# Shaping a helical minibinder against a Pannonibacter cupin domain

A phenylalanine on a loop of the target, a cupin domain from Pannonibacter, offers a broad aromatic face to an approaching binder. Around it lie more loops and strands bearing tyrosine, glutamine and arginine. An 85-residue minibinder meets this surface mainly through its first and third helices. Every structure here is computed, and every outcome rests on a prediction about the interface rather than a measured affinity.

Target sequence: MVHQFKIPDGEQAVLYGNAEDLGFHRFTVAGEFLSFPATGCAIHPLVVSMMPGEVTGWHQHHCPVFCYVLEGEIRVTYQGGQTRLFRQGECMVEAMRVTHQGENTGQSLARILTVFLNGDGLPEKAVMPEPAELEHCSPASC

Starting binder sequence: NKAIRQEYKEPISMVMELSENGLEQLEKYDDEIVEELAEEVEEIMEKMAEYHENIDEESEEELRAVLEEGQEILQELLAELAKRQ

The two are predicted to dock like this:
């Protein structure tokens, strides 16, 4: 039996009853096109926990990485100094070939669902040097 | 459709921001390679800015093409900066 949800007057039925649409993500935050492997796919989910002030270290990714902020917030700094703040309930596909570093700039624990959309066994993370325009300190090794 | 074209707005803006920051970093250098690259970056940034401003008047194919070119040139810029560090 097929379940249908009706909504008032002129709108399509909602198949899932009560859903929050987080939108289509066709590009990474850095404007990179997404490409998924046709074969050899793997999905590797993590929940990353960060205390206030903790940083991820500077890195890139070899695959698309879907992120959803479960609690708290994370500020990501991209090569060149640009930043983006992501708060609880927000999602994005993180930059792959633009070096970046996440920091918990909030006052409480941050927890981020981090889903690597991998294929063919490529490394999920590549440690990168701190961008020269930010002057000093190599990032901590991951 | 119109919703899809609007999805290009933020990616184009981000590539333009990253490219602008990279151009500022190139100012430390004064050679012919840097001059040619900076001109190329400036040209694509102007094109991207026009598409960004007129996003509802462009086809998705054109928006995709300009973003793809912007990404390619951005990667050249970042690679050149990395060589000089």
């Amino acid at each position: 039996m097929v379940h249908q949800f009706k909504i008032p007057d002129g709108e399509q039925a909602v198949l899932y009853g009560n859903a929050e649409d987080l939108g289509f993500h066709r590009f990474t935050v850095a404007g990179e096109f997404l490409s998924f492997p046709a074969t050899g796919c793997a999905i590797h989910p993590l929940v990353v926990s960060m205390m206030p002030g903790e940083v991820t270290g500077w890195h890139q990714h070899h695959c698309p990485v879907f992120c959803y902020v479960l609690e708290g917030e994370i500020r990501v700094t991209y090569q060149g100094g640009q930043t983006r703040l992501f708060r609880q309930g927000e999602c994005m596909v993180e930059a792959m070939r633009v070096t970046h570093q996440g920091e918990n700039t909030g006052q409480s624990l941050a927890r981020i669902l981090t889903v690597f959309l991998n294929g063919d066994g490529l490394p999920e993370k590549a440690v990168m040097p701190e961008p020269a325009e930010l002057e000093h300190c190599s990032p901590a090794s991951c | 459709n119109k919703a899809i074209r609007q999805e290009y707005k933020e990616p184009i803006s981000m590539v333009m921001e990253l490219s602008e920051n990279g151009l500022e970093q190139l100012e430390k250098y004064d050679d012919e390679i840097v001059e040619e690259l900076a001109e190329e970056v400036e040209e694509i940034m102007e094109k991207m800015a026009e598409y960004h401003e007129n996003i509802d008047e462009e086809s998705e194919e054109e928006l995709r093409a300009v973003l793809e070119e912007g990404q390619e040139i951005l990667q050249e810029l970042l690679a050149e900066l990395a060589k000089r560090q």

Each mutant is built from, and compared with, the current lead, meaning the best design so far. Mutations always refer to the binder.

## The middle of helix 1 and its neighbor, helix 3

What does E17N, in the middle of helix 1, do to the starting design? Predicted affinity is essentially unchanged. The binder's Glu17 packs against target Gln82 and forms a salt bridge with target Arg84. The shorter, neutral asparagine keeps the packing but gives up the bridge, which suggests that this charge pair is dispensable. The starting design remains the current lead.

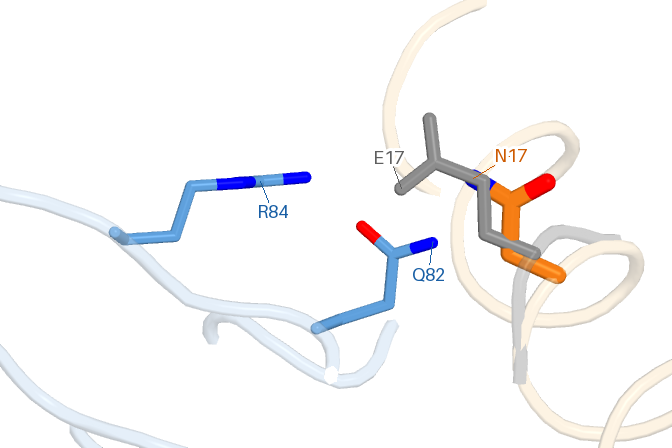
E17N is shown beside target Gln82 and Arg84, with the old side chain in gray, the new one in orange and target residues in blue. Dashes in these pictures mark polar contacts in a single prediction; the discussion ignores those that don't recur across predictions.

How does R64Y, on helix 3, compare? It makes little difference to predicted binding and is not kept. Arginine and tyrosine both have flat groups suited to lying against a ring, and both pack on target Phe33. A new salt bridge between binder Glu60 and target Arg26 brings no evident benefit.

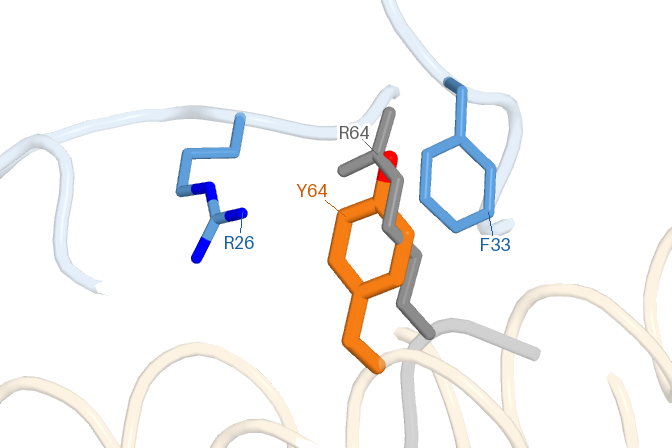
R64Y is shown with target Arg26 and Phe33.

What follows from G22N/K28Q, farther along helix 1? Predicted affinity is much higher, and this mutant becomes the current lead. The binder's Gly22 has no steady contact with the target, whereas Asn22 packs against target Gln79 and hydrogen-bonds to its backbone. Binder position 28 makes no lasting contact as either lysine or glutamine. The asparagine is thus the likelier source of the gain, although neither mutation is tested alone.

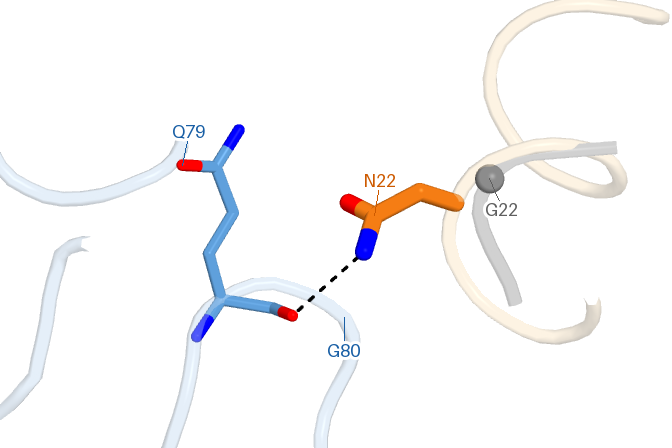
G22N is shown with target Gln79 and Gly80.

## The aromatic loop and the strands beside it

What is the effect of P11Q, early in helix 1? It is predicted to weaken binding greatly and is discarded. The binder's Pro11 packs on target Phe27. Glutamine keeps that contact and adds packing and a backbone hydrogen bond at target Gly31. Nearby, binder Ile4 and Glu7 gain contacts, while binder Glu10 loses its salt bridge to target Arg84. The contacts alone do not explain so large a drop, but the compact, rigid proline may help seat this end of the helix.

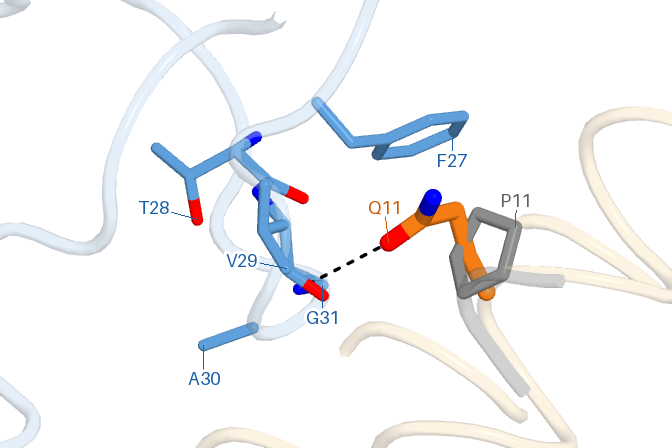
P11Q is shown against the target segment from Phe27 to Gly31.

How does E17A/E68A, with one mutation on each contacting helix, fare? Predicted affinity is far lower, and the current lead stands. In the lead, binder Glu17 engages target Gln82 and Arg84, while binder Glu68 packs on target Phe33. The mutant has no reliable modelled placement, so its contacts are unknown. Since E17N was tolerated earlier, the lost salt bridge seems an insufficient explanation. Shortening both side chains may remove too much contact surface.

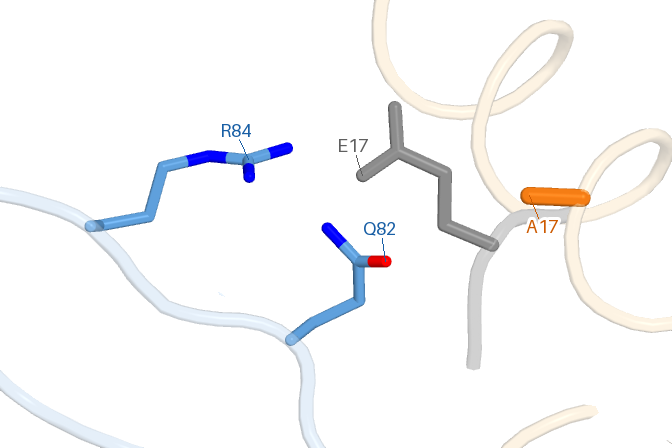
E17A is laid onto the current lead's pose beside target Gln82 and Arg84.

What happens with E7P/E10L/Q25V, all on helix 1? The combination is predicted to weaken binding sharply and is set aside. It removes the side chains behind binder Glu7's salt bridge to target Arg26, binder Glu10's bridge to target Arg84, and binder Gln25's hydrogen bond to the backbone of target Glu133. Proline can also disrupt a helix. No convincing bound arrangement emerges, and this mutant cannot separate those possible causes.

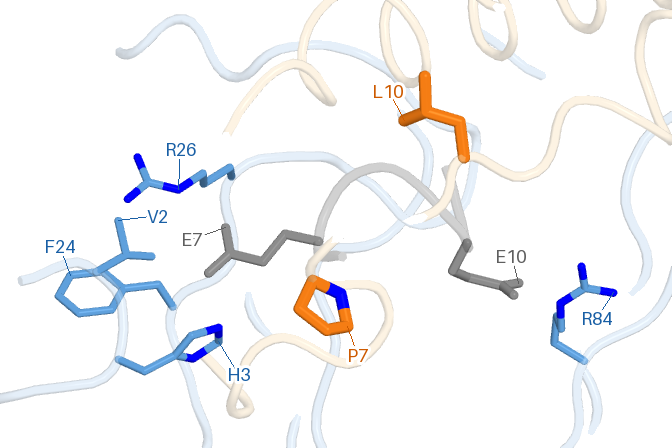
E7P and E10L are laid onto the current lead's pose near target Phe24, Arg26 and Arg84.

Where does P11A/N22V/Q71H, spanning helices 1 and 3, leave the design? Predicted affinity is much lower, so none of the three is kept. The binder's Ala11 still packs on target Phe27, but its Val22 only grazes target Gln79 and Gly80 and has no side-chain group for hydrogen bonding. Binder His71 touches target Glu32 but loses the glutamine's hydrogen bonds to the backbone of target Ala30 and Gly31. As with P11Q, the bridge from binder Glu10 to target Arg84 disappears. Any of these losses could contribute.

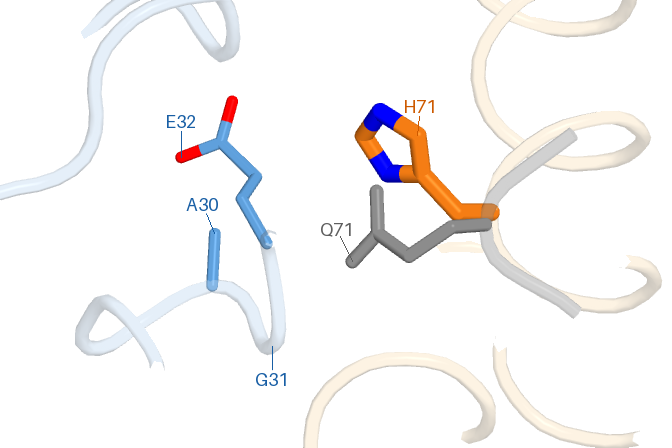
Q71H is shown with target Ala30, Gly31 and Glu32.

What about E7D, near the start of helix 1? Predicted binding holds about steady, and the current lead is unchanged. Aspartate is one carbon shorter than glutamate, yet it still packs against target Arg26 and forms the salt bridge. Either acid appears able to meet this long, flexible partner.

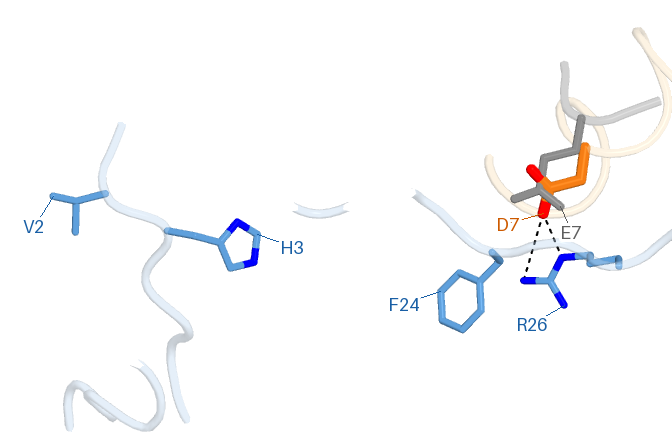
E7D is shown with target Val2, His3, Phe24 and Arg26.

How does M14L/Q71F, on helices 1 and 3, turn out? It is predicted to weaken binding and is dropped. The binder's Met14 spans target Val29, Ala30, Tyr78 and Gln82, whereas the branched leucine touches only Val29 and Gly31. Binder Phe71 packs on target Glu32, Arg97 and Val98 but cannot make glutamine's hydrogen bonds to the loop backbone. Binder Glu10 and Glu17 also lose their bridges to target Arg84. The new packing apparently fails to replace methionine's reach and the lost polar contacts.

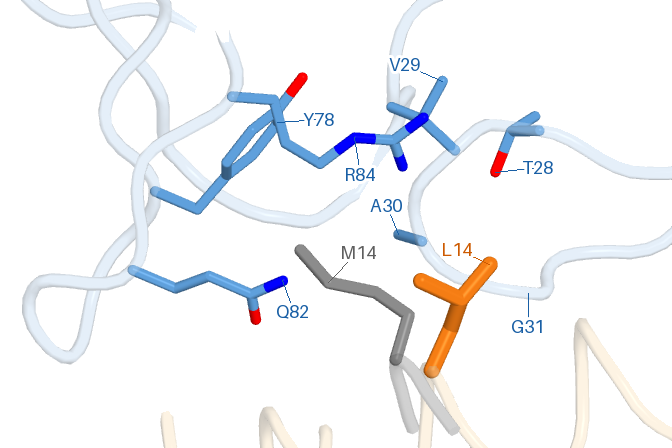
M14L is shown with the target segment from Thr28 to Gly31, along with Tyr78, Gln82 and Arg84.

What comes of Q28H/R64F/L67I, one mutation on helix 1 and two on helix 3? Predicted affinity is markedly lower, and the mutant is not carried forward. In the current lead, binder Gln28 has no steady target contact, binder Arg64 rests on target Phe33, and binder Leu67 packs on both target Phe27 and Phe33. The mutant's placement is too uncertain to read. Because tyrosine was tolerated at binder position 64, the altered branching of Ile67 is a reasonable but unproven suspect.

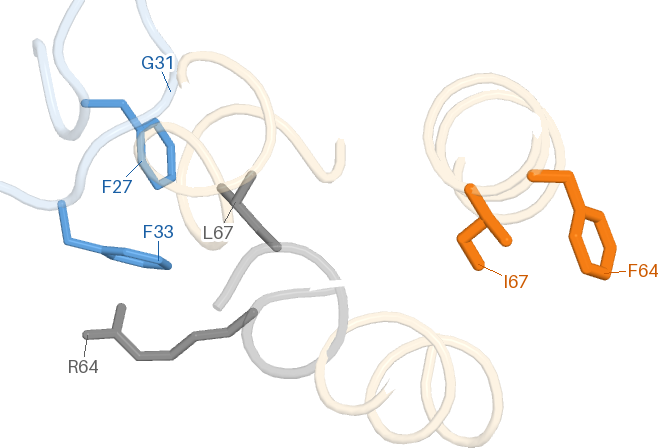
L67I and R64F are laid onto the current lead's pose near target Phe27, Gly31 and Phe33.

What does L78F, late in helix 3, do? Predicted affinity stays about level, and leucine is retained. The binder's Leu78 packs on target Gln79, and phenylalanine extends that contact to target Val98. There seems to be room for a ring here, but little reward for adding one.

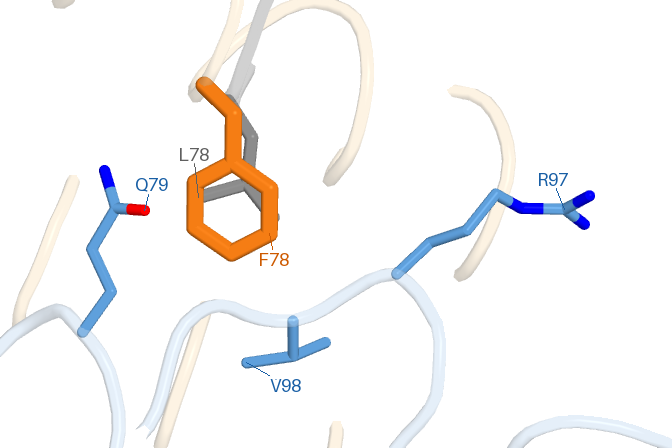
L78F is shown with target Gln79, Arg97 and Val98.

How does Y8G/V15I/L67E, across both contacting helices, perform? It is predicted to weaken binding severely and is rejected. In the current lead, binder Tyr8 packs on target Phe27, binder Leu67 lies against target Phe27 and Phe33, and binder Val15 just brushes target Ala30 and Gly31. The mutant yields no dependable pose. Removing a ring and putting a charge beside two phenylalanines would plausibly spoil the hydrophobic patch, though the larger Ile15 may also play a part.

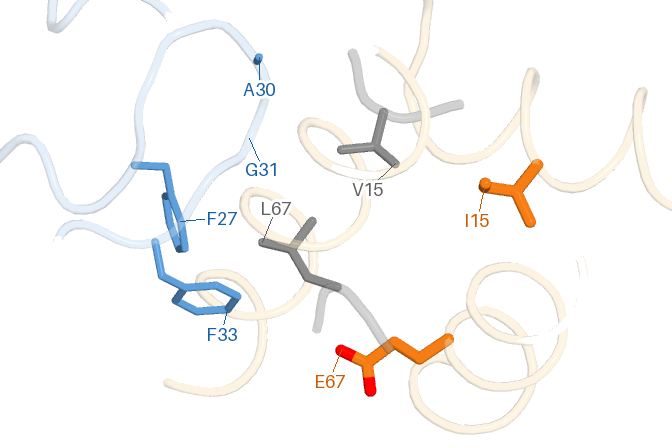
L67E and V15I are laid onto the current lead's pose near target Phe27, Ala30, Gly31 and Phe33.

## Along helix 1, from the aromatic loop to the target's tail

What is the result of Q25W, late in helix 1? Predicted affinity is much the same, so the current lead stays. The binder's Gln25 hydrogen-bonds to the backbone of target Glu133, while tryptophan instead packs on target Ala132 and Glu133. Packing seems able to stand in for the hydrogen bond on this stretch near the target's C-terminus.

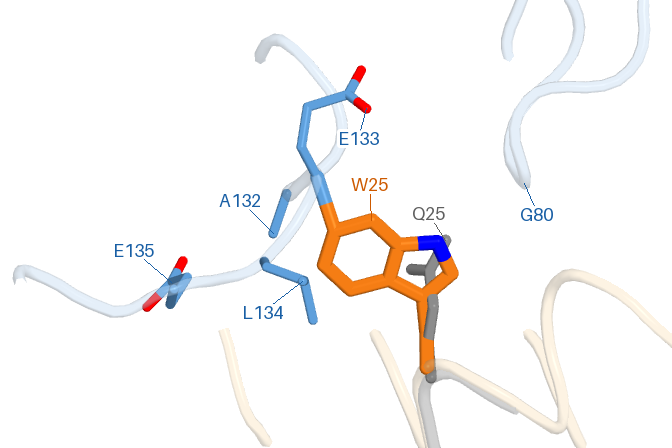
Q25W is shown with target Gly80 and the segment from Ala132 to Glu135.

And Y8K/Q25S, toward opposite ends of helix 1? Predicted affinity is far lower, and neither mutation is adopted. A charged, flexible lysine replaces the binder ring that packs on target Phe27, and serine may be too short to reach the backbone of target Glu133. Without a trustworthy pose, neither idea can be checked. The tolerance of Q25W suggests that glutamine's hydrogen bond is replaceable, which points tentatively to the loss of binder Tyr8.

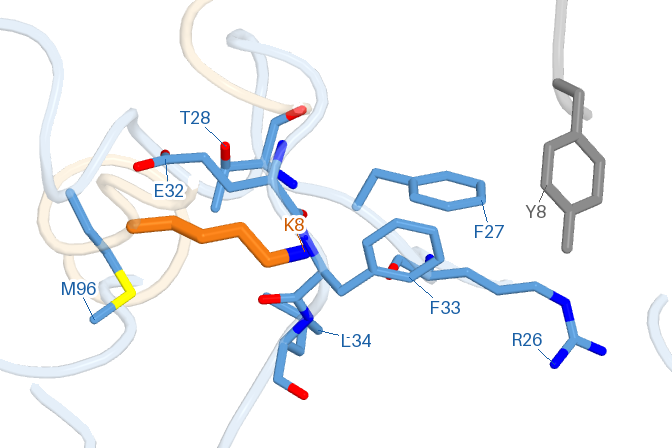
Y8K is laid onto the current lead's pose among target residues including Arg26, Phe27, Phe33 and Met96.

How does N21L/Q28N, in the later half of helix 1, compare? This pair is predicted to weaken binding substantially and is left behind. In the current lead, binder Asn21 sits against target Gly80 and hydrogen-bonds to its backbone and to target Gln82, while binder Gln28 has no steady partner. The model cannot place the mutant with confidence. A bulky, nonpolar leucine may fit poorly so close to the target backbone.

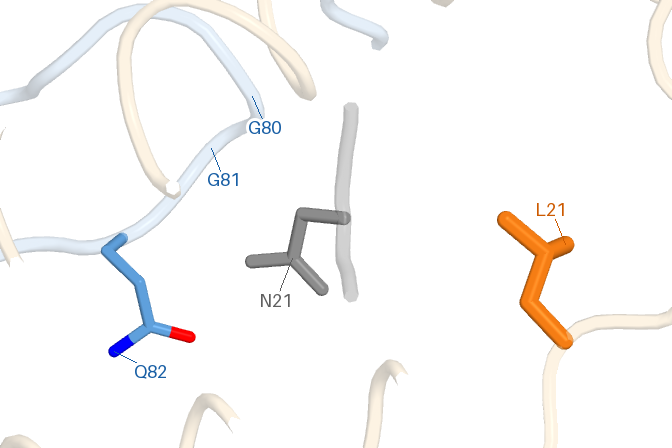
N21L is laid onto the current lead's pose beside target Gly80, Gly81 and Gln82.

What does M14W/N21M/R64M, on helices 1 and 3, bring? Predicted affinity is again much lower, and the current lead is retained. No clear binding arrangement is found. Tryptophan may crowd the space that binder Met14 occupies among target Val29, Ala30, Tyr78 and Gln82. The two new methionines also put a longer, nonpolar chain near target Gly80 and change the binder's cover on target Phe33, so the cause remains open.

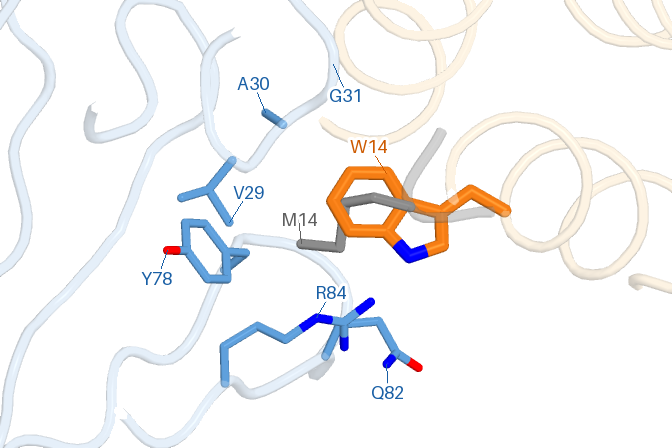
M14W is laid onto the current lead's pose near target Val29, Ala30, Tyr78, Gln82 and Arg84.

What does Q25V do on its own? It is predicted to strengthen binding and becomes the current lead. Valine gives up the hydrogen bond to the backbone of target Glu133 and packs on target Ala132 and Leu134. Binder Asn22 also gains a hydrogen bond to the backbone of target Gly80. A compact hydrophobic group seems to suit this spot, reaching a leucine that tryptophan did not. The earlier drop with E7P/E10L/Q25V therefore probably came from one or both of the other mutations.

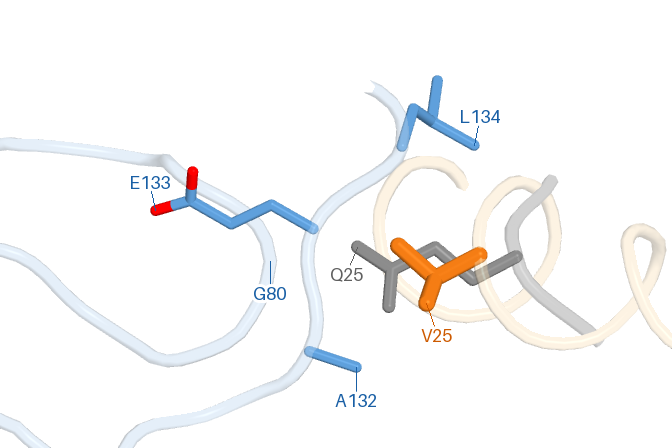
Q25V is shown with target Gly80, Ala132, Glu133 and Leu134.

How does Y8A/P11R/Q28R, all on helix 1, fare? Predicted affinity is lower, and the mutant is not kept. The binder's Ala8 scarcely reaches target Phe27, and its Arg28 loses the packing on target Leu134 that Gln28 makes in the current lead. Binder Arg11 keeps proline's contacts, adding packing on target Val29 and a hydrogen bond to the backbone of target Thr28. However, the salt bridges from binder Glu7 to target Arg26 and binder Glu10 to target Arg84 both break. The losses appear to outweigh the additions.

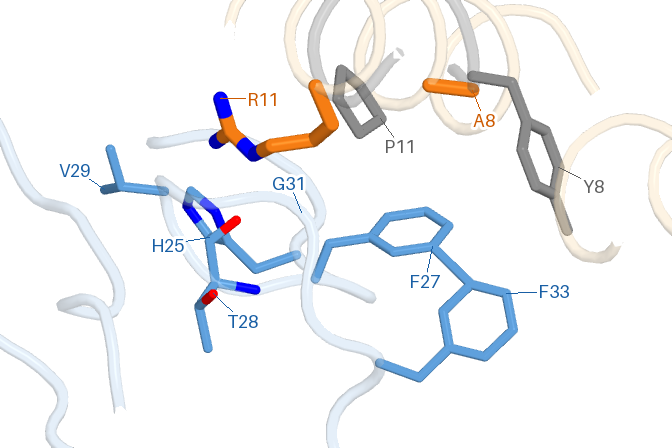
P11R and Y8A are shown with target His25, Phe27, Thr28, Val29, Gly31 and Phe33.

What happens with E17Q/N21G/Y29G, on helix 1 and the loop after it? Predicted affinity is higher, and all three are carried forward. The binder's Gln17 keeps its packing on target Gln82 and meets target Arg84 with a hydrogen bond in place of a salt bridge. Binder Gly21 only skims target Gly80, where asparagine packed, and binder Leu18 gains contact with target Gln82. Binder position 29 has no steady target contact before or after. Trimming position 21 may let the helix settle closer, but the contacts do not single out a cause.

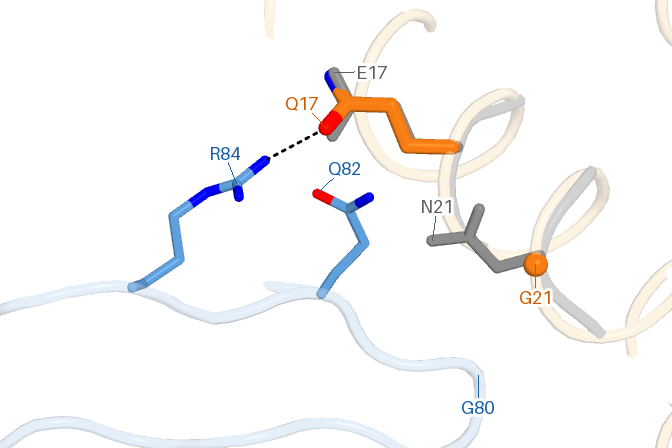
E17Q and N21G are shown with target Gly80, Gln82 and Arg84.

## The interface as a whole

The best design overall carries E17Q/N21G/G22N/Q25V/K28Q/Y29G. Its interface is modelled with confidence, and its predicted affinity is far higher than that of the starting design.

Final binder sequence: NKAIRQEYKEPISMVMQLSEGNLEVLEQGDDEIVEELAEEVEEIMEKMAEYHENIDEESEEELRAVLEEGQEILQELLAELAKRQ

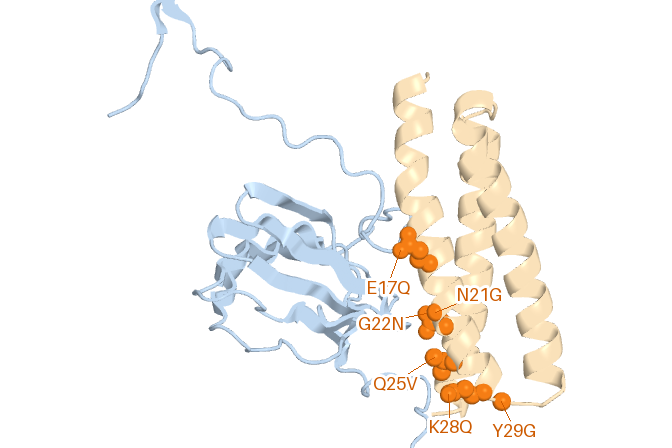
The whole final complex is shown with the target in pale blue, the binder in pale orange and the side chains that differ from the start as orange spheres.

At the aromatic loop, the predictions favor covering target Phe27 and Phe33 with binder Tyr8, Pro11 and Leu67, flanked by Arg64 and Glu68. Proline has the most direct support, since replacing it with glutamine alone is very costly. Every mutant that alters binder Tyr8 or Leu67 also fares worse, though always alongside other mutations. In the center, the flexible binder Met14 and neighboring Leu18 supply hydrophobic packing, and binder Gln71 hydrogen-bonds to the backbone of target Ala30 and Gly31.

Toward the other end, the predictions favor asparagine at binder position 22 for the backbone of target Gln79 and Gly80, a small residue at 21, and valine at 25 against target Ala132 and Leu134. Acids at binder positions 7 and 10 pair with target Arg26 and Arg84, while a neutral amide suffices at 17. Larger rings at binder positions 25, 64 and 78 are tolerated without predicted gain.

The changes to avoid, judging mostly from combined mutations, are stripping or charging the binder's hydrophobic cover on the two phenylalanines, crowding positions 14 and 21, and giving up the amides at 22 and 71 that bond to the target's backbone.